# Designing a Minibinder Against ZapA

The target is ZapA, a bacterial cell division protein that helps organize the division ring. Its sequence, which may be one domain of the protein, is:

Target: MSHSDDLHKTKVTIFGSEYVLSSEESEEYTSKISNFVDQKMNLIAAVENTGDTARIALMAAFDIANQIVRHRTRRREDRIRIDEALRRLEQHIDSAEK

The binder is a minibinder of 67 residues, and it begins as:

Starting binder: PRKRLTIGPPDPGDIRGRIEGDDGDVIYIRLRFDDDPDDDDDDDDARFLRIAIAIAIAIAAIARRAR

Predicted starting complex, target first:
């Protein structure tokens, strides 16, 4: 028996096609993510003059990539602020021991 | 540092994630961004988006192969 038995297979429908996704995430979580991708592809299809699924999926991936970059930027800024606060707290504790 | 897609469990071995279409096509994906080593497993939004982009890229690849 291996821990690979923890993989969940989730059947989802995305942009009119069915897929089986293997992931360690629950079926519910995987379905939620699949729904998100489906919604983005449908929005892109509504504004583009193409029915090319490959193109629409690539444009969805590009949009999600932009979201990832923006999220990481906010995380880095927050991390810097937290690190500064912790450094100030450490200095305060050191001073109190004297 | 080189970019690659990583999705799925660290075990078993080489399987990082896979997407199967109705016609039996299977794409194995590993998505990894050039990133800060502080990329946190507890960041639920980052995890969600990483899986979402991996799914979108896999669909694009499957659809292109079907043409």
């Amino acid at each position: 028996m291996s821990h690979s038995d923890d993989l969940h297979k989730t059947k989802v429908t995305i942009f009119g096609s069915e897929y089986v996704l293997s992931s360690e995430e629950s079926e519910e979580y995987t379905s939620k993510i699949s729904n998100f991708v489906d919604q983005k592809m449908n929005l892109i299809a509504a504004v583009e003059n193409t029915g090319d699924t490959a193109r629409i999926a690539l444009m969805a991936a590009f949009d999600i990539a932009n979201q990832i970059v923006r999220h990481r930027t906010r995380r880095r800024e927050d991390r810097i602020r937290i690190d500064e606060a912790l450094r100030r707290l450490e200095q305060h504790i050191d001073s109190a021991e004297k | 540092p080189r970019k690659r897609l990583t999705i799925g469990p660290p075990d078993p071995g080489d399987i990082r994630g896979r997407i199967e279409g109705d016609d039996g096509d299977v794409i194995y994906i590993r998505l990894r961004f050039d990133d800060d080593p502080d990329d946190d497993d507890d960041d639920d939004d980052a995890r969600f988006l990483r899986i979402a982009i991996a799914i979108a890229i896999a669909i694009a690849a499957i659809a292109r192969r079907a043409r």

## The site

The target offers three kinds of surface. Its helices present a greasy face built from residues such as Ile33, Phe36, Ile64 and Ile68. Nearby stand three arginines, Arg72, Arg75 and Arg79. A strand running through Tyr19, Val20, Leu21 and Ser22 has backbone groups free to pair. In the starting model, the binder's helix 2 lies on the greasy face, its run of aspartates (helix 1 and the loop after it) meets the arginines, and its strand 2 pairs with the target strand.

The structures are computed, not measured, and every verdict on binding is likewise a prediction drawn from a modeled interface. Each round is compared with the running best, which changes only when a round ranks better.

## Helix 2 and the C-terminal tail

Round 1 makes three substitutions in the binder: Asp34Glu, Asp39Leu and Ile51Asp. Together they are predicted to be tolerated, with binding about level, so the starting design remains the running best. Leu39 gives up a salt bridge with target Arg72. Asp51 sits near target Glu25, a like charge, but hydrogen-bonds to Tyr29 and still touches Ile33. That new bond may offset some of the losses. Residue 34 has no lasting contact in either form.

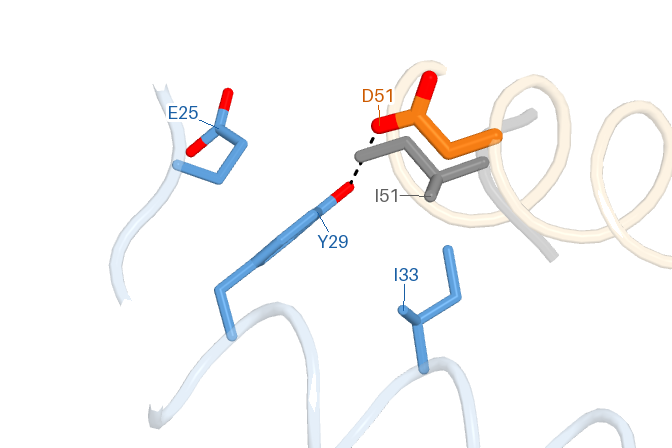
Ile51Asp in close-up, with the old side chain gray, the new one orange and target residues Glu25, Tyr29 and Ile33 blue. Here and below, any dashes link polar atoms that lie close in one sampled model; the text counts only contacts that most of the models share.

Round 2 tries Arg4Glu and Arg67Gln on the same design. The pair ranks about the same, and the running best stands. In the C-terminal tail, Arg67 forms a salt bridge with target Asp52; Gln67 replaces it with a hydrogen bond, probably because glutamine is polar but uncharged. Residue 4, in strand 1, meets nothing lasting before or after.

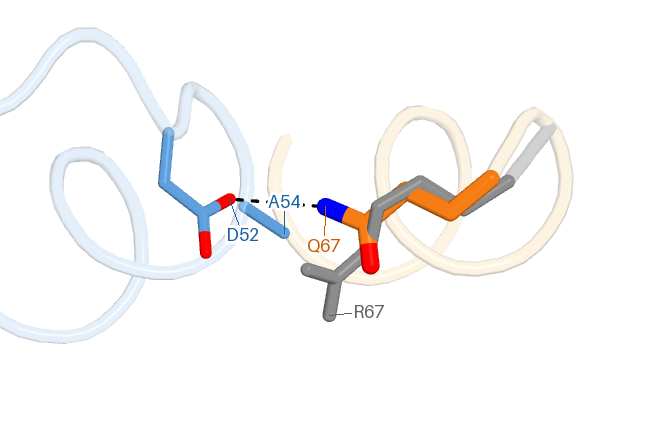
Arg67Gln in close-up, with target residues Asp52 and Ala54.

Round 3 combines Ala46Leu with Arg67Gln. This version is predicted to boost binding and becomes the running best. Ala46, near the start of helix 2, only grazes target His71, while Leu46 rests against both Ile68 and His71. Gln67 again hydrogen-bonds to Asp52. The larger greasy side chain plausibly helps, but the whole pose also shifts: binder Leu5 gains Leu21, and Arg18 loses its backbone bond with Ser22. The gain cannot be pinned on one substitution.

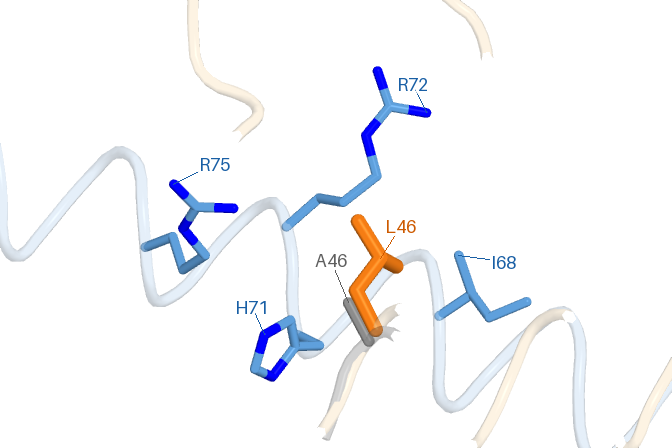
Ala46Leu in close-up, with target residues Ile68, His71, Arg72 and Arg75.

## Strand 1 beside the target strand

Round 4 introduces Lys3Arg and Arg47Lys. Binding is computed to be about unchanged, and the running best stays. Lys3 pairs through its backbone with target Glu18 and Val20 and lies against Tyr19; Arg3 keeps none of this. On helix 2, Lys47 preserves the salt bridge with Glu25, as expected of another positive side chain, and adds contact with Tyr29. Why losing the contacts at residue 3 costs so little is not clear from the model.

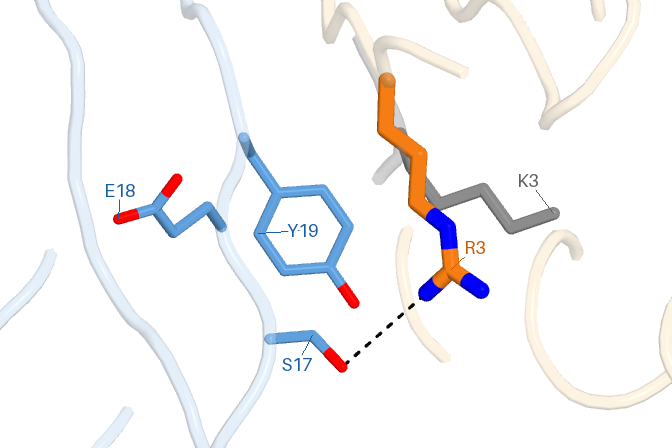
Lys3Arg in close-up, with target residues Ser17, Glu18 and Tyr19.

Round 5 carries Arg4Ile and Pro37Val. These too are predicted to be tolerated, without displacing the running best. Arg4 touches target Val20, whereas Ile4 has no lasting partner. Residue 37, in helix 1, has none in either form. The contacts show a loss at residue 4 but do not explain why the ranking holds.

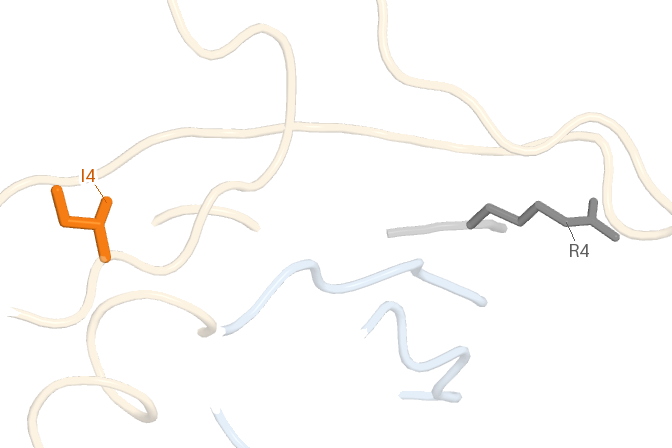
Arg4Ile, with the old binder laid onto the new pose; no target residue is close enough to be drawn.

Round 6 changes three neighbors in strand 1: Lys3Tyr, Arg4Glu and Leu5Ile. The result ranks level with the running best, which is kept. Tyr3 retains the backbone bond with target Val20 but not the one with Glu18. Glu4 stays against Val20 and forms a salt bridge with Lys9, a natural match of opposite charges. Ile5 gains Tyr19, still touches Leu21, and keeps its backbone bonds with Val20 and Ser22 while losing the one with Leu21.

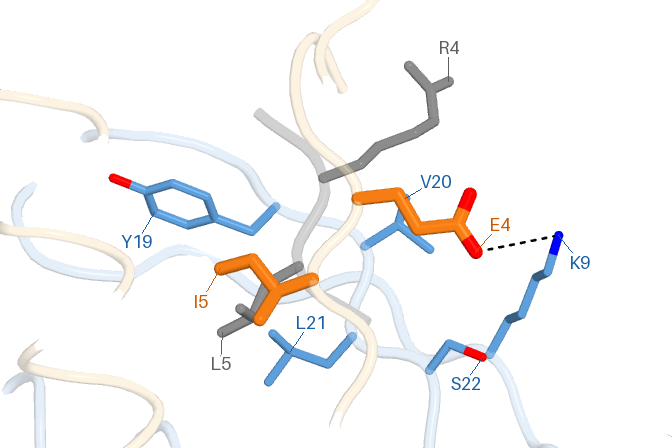
Leu5Ile and Arg4Glu in close-up, with target residues Lys9, Tyr19, Val20, Leu21 and Ser22.

## The acidic run and the helix 2 face

Round 7 brings in Pro10Ile, Asp43Glu and Phe48Ile. The set is predicted to diminish binding, so the running best is retained. Phe48 covers target Tyr29, Lys32, Ile33 and Phe36; Ile48 reaches only Tyr29 and Ile33. Glu43 keeps its salt bridge with Arg75 but loses the hydrogen bond and contact with His71. The smaller side chain at 48, without an aromatic ring, may be part of the cost, though the change at 43 could contribute. Residue 10 touches nothing on the target.

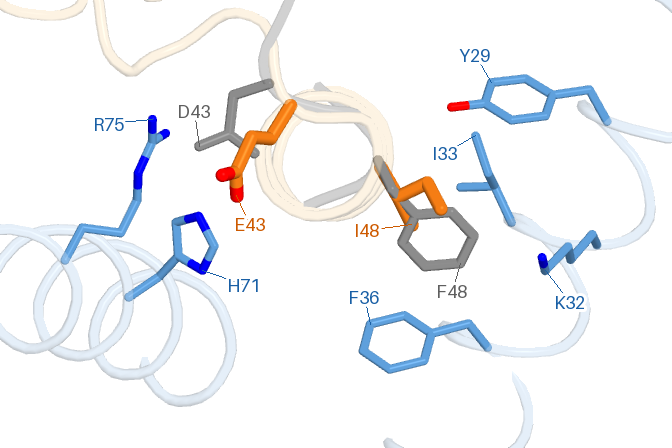
Phe48Ile and Asp43Glu in close-up, with target residues Tyr29, Lys32, Ile33, Phe36, His71 and Arg75.

Round 8 joins Lys3Tyr and Leu5Ile with Ile53Met. The trio is computed to be favorable and becomes the new running best. Met53, in the middle of helix 2, touches the same target residues as Ile53: Ala61, Ile64, Ala65 and Ile68. Tyr3 and Ile5 make the contacts seen in round 6. What is new lies in the acidic region, where Asp34 and Asp39 form backbone hydrogen bonds to Arg72 and Arg75, and Asp39 adds a salt bridge with Arg79. These may help, but no single substitution can be credited.

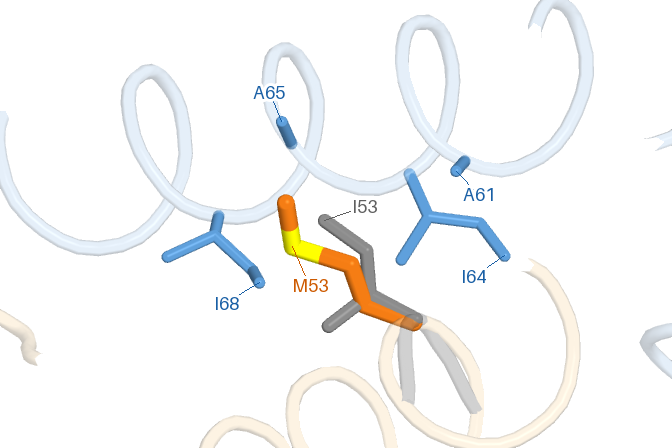
Ile53Met in close-up, with target residues Ala61, Ile64, Ala65 and Ile68.

## Strand 1 and the outlying loops

Round 9 tests Arg4Glu with Asp34Glu. The pair is predicted to be tolerated, and the running best does not move. Glu4 again gains a salt bridge with target Lys9 while touching Val20, and residue 34 keeps its backbone bond to Arg72. Meanwhile Asp39 trades Arg79 for Arg72 and loses its backbone bond to Arg75. The new charge pair may simply be balanced by this reshuffling.

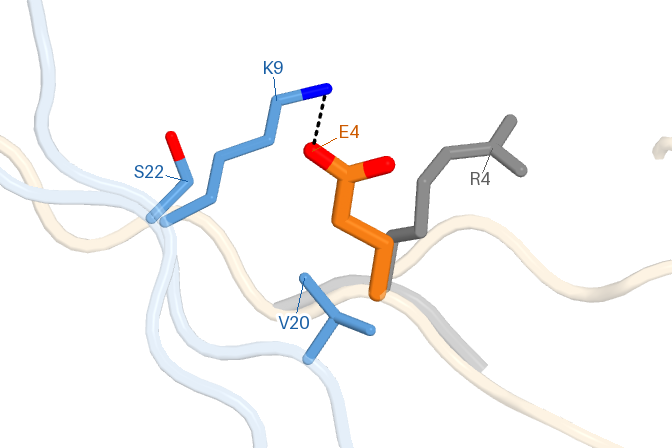
Arg4Glu in close-up, with target residues Lys9, Val20 and Ser22.

Round 10 makes Pro10Glu, Gly17Leu and Asp22Glu. It ranks better and replaces the running best. None of the three residues, old or new, has a lasting contact with the target. Elsewhere, binder Ala52 gains Ile64, while Pro9 loses Glu24 and Ile57 loses Ala61. The contacts do not explain the improvement.

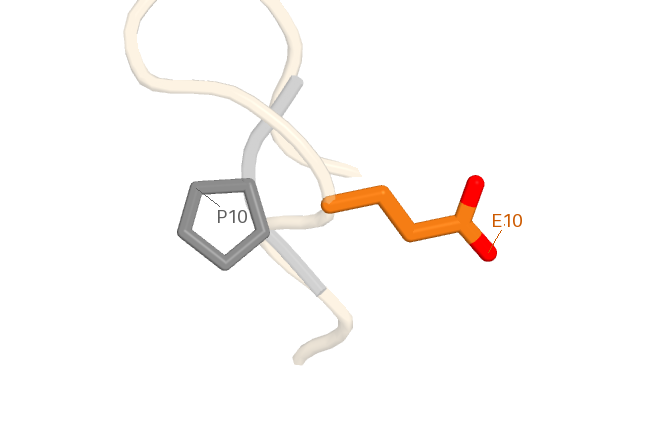
Pro10Glu in close-up; no target residue is close enough to be drawn.

## Helix 2 from end to end

Round 11 applies Asp38Gln, Phe48Tyr and Ile62Ser. Their combined effect is predicted to be damaging, and the running best survives. Tyr48 still meets target Tyr29, Lys32, Ile33 and Phe36. Near the end of helix 2, however, Ser62 loses Ile62's contact with Tyr19. Replacing a greasy side chain with a small polar one is a likely part of the cost, though the three are not separated. Gln38 loses only a slight brush with Arg79.

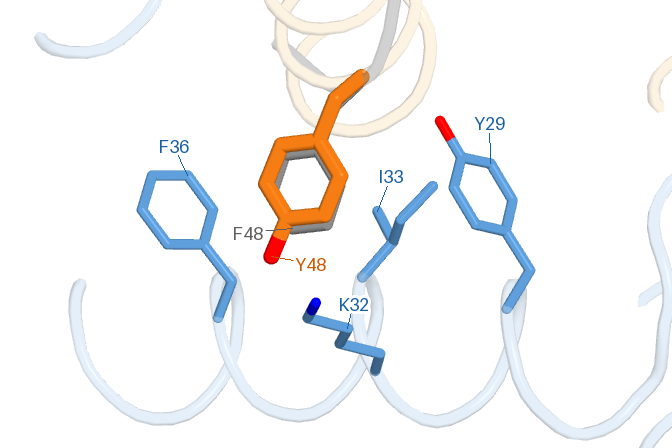
Phe48Tyr in close-up, with target residues Tyr29, Lys32, Ile33 and Phe36.

Round 12 combines Ile5Phe, Phe48Asn and Ile51Thr. Predicted binding is about the same, leaving the running best in place. Phe5 keeps Ile5's contacts with target Tyr19 and Leu21 and its backbone bonds. Asn48 loses Lys32 and Phe36, and Thr51 loses Glu25, yet each now hydrogen-bonds to Tyr29. Those polar links may offset the lost greasy contact.

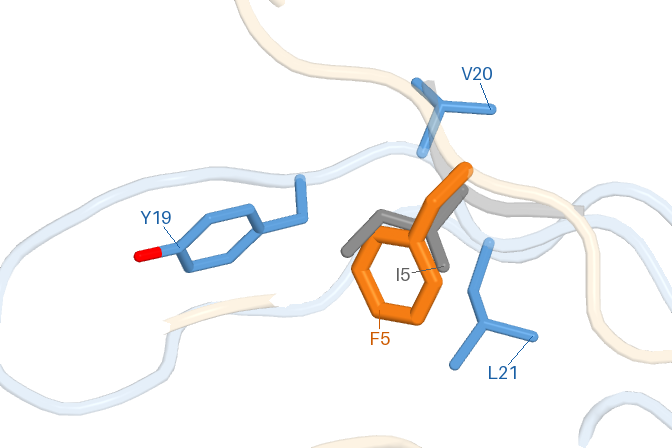
Ile5Phe in close-up, with target residues Tyr19, Val20 and Leu21.

Round 13 sets Met53Ile beside Arg64Ala and Ala66Gln. All three together are predicted to be tolerated, and the running best carries on. Ile53 gains target Ala61 but loses Ile68, keeping Ile64 and Ala65. Both side chains are greasy, which may be why either serves. Residue 64 grazes Ala54 in both forms, and residue 66 touches nothing.

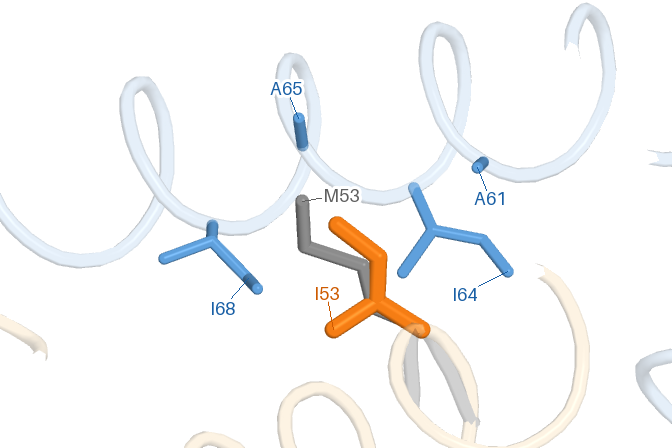
Met53Ile in close-up, with target residues Ala61, Ile64, Ala65 and Ile68.

## Strand 1 revisited

Round 14 pairs Ile5Leu with Thr6Ile. The design ranks worse, so the running best is unchanged. Leu5 makes the same target contacts as Ile5, and Ile6 still lies against Ser22. Binder Ile7 gains Ser23, while Ile55 loses Ile33. These small shifts do not clearly account for the drop.

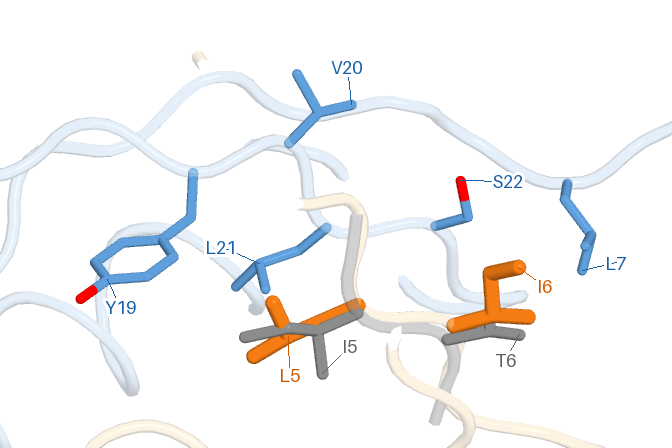
Ile5Leu and Thr6Ile in close-up, with target residues Leu7, Tyr19, Val20, Leu21 and Ser22.

Round 15 places Arg4Leu next to Ile5Tyr. The two are computed to be unfavorable, and the running best holds. Leu4 loses target Val20, though it also removes a positive charge from beside Lys9. Tyr5 loses Tyr19, Leu21 and both backbone bonds. Losing the strand pairing probably hurts. Bulk or an aromatic ring alone is a poor explanation, since Phe5 kept that pairing.

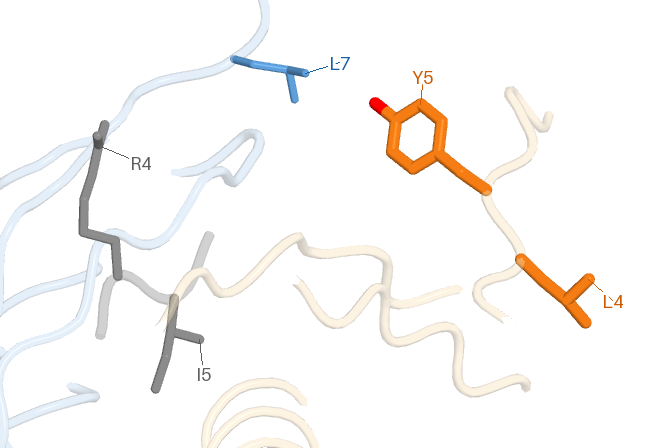
Ile5Tyr and Arg4Leu, with the old binder laid onto the new pose and target residue Leu7 drawn.

Round 16 assembles Ile5Val, Asp35Tyr and Ala52Leu. It is predicted to bind about as well as the running best, which is not replaced. Val5 keeps target Leu21 and the backbone bonds but loses Tyr19, as a smaller side chain might. Leu52 adds Ile33 and Val37, while neighboring Leu49 gives up Phe36 and Ile64. Residue 35 only brushes Arg72 in either form.

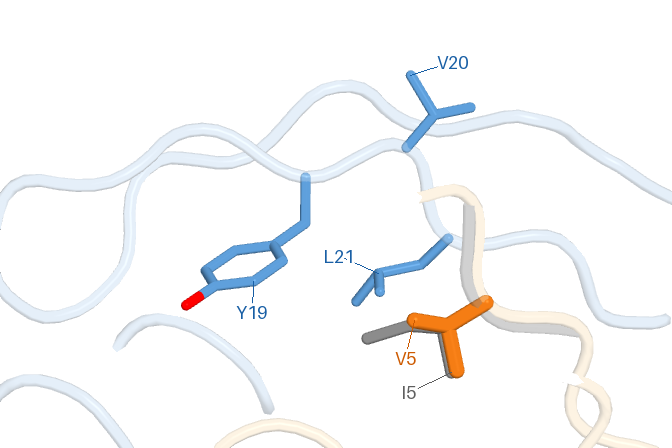
Ile5Val in close-up, with target residues Tyr19, Val20 and Leu21.

## The assembled interface

The best design overall is the one from round 10, predicted to bind far better than the start. It carries Lys3Tyr, Leu5Ile, Pro10Glu, Gly17Leu, Asp22Glu, Ala46Leu, Ile53Met and Arg67Gln.

Final binder: PRYRITIGPEDPGDIRLRIEGEDGDVIYIRLRFDDDPDDDDDDDDLRFLRIAMAIAIAIAAIARRAQ

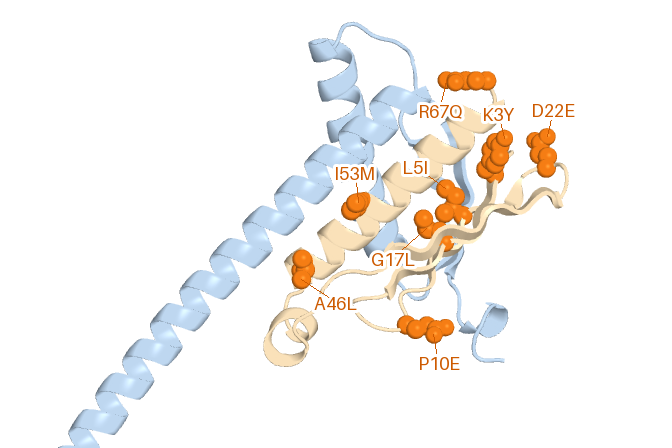
The whole final complex, with the target pale blue, the binder pale orange and the side chains that differ from the start shown as orange spheres.

## What this target wants from a binder

The predictions favor a greasy helix 2 against the target's helices. Leu46, Phe48, Leu49, Met53, Ile55, Ile59 and Ile62 carry much of that face. Leucine at 46 appears in the first improvement, and isoleucine or methionine seems to serve at 53. At 48, a broad aromatic side chain covers the most surface, but asparagine was tolerated in one combination, so the need is not absolute. Serine at 62 is best avoided, with the caution that it was tested only in company. Residues 49, 55 and 59 were never varied, so their importance is inferred from contacts alone.

Facing target Arg72, Arg75 and Arg79, the model favors acidic side chains, notably Asp39, Asp40 and Asp43. No single one is proven essential: Leu39 was tolerated alongside other changes. A positive side chain at 47 suits Glu25, and a neutral glutamine at 67 can still bond to Asp52.

In strand 1, residue 5 should keep its backbone pairing with Val20 and Ser22. Isoleucine, valine and phenylalanine all do so, while tyrosine, tested with Arg4Leu, does not. Leucine also keeps the pairing, yet ranked worse beside Thr6Ile, so pairing alone is no guarantee. At residue 4, glutamate can meet Lys9 but brought no predicted gain. Finally, the changes at 10, 17 and 22 are a reminder that a predicted improvement need not come with a visible contact to explain it.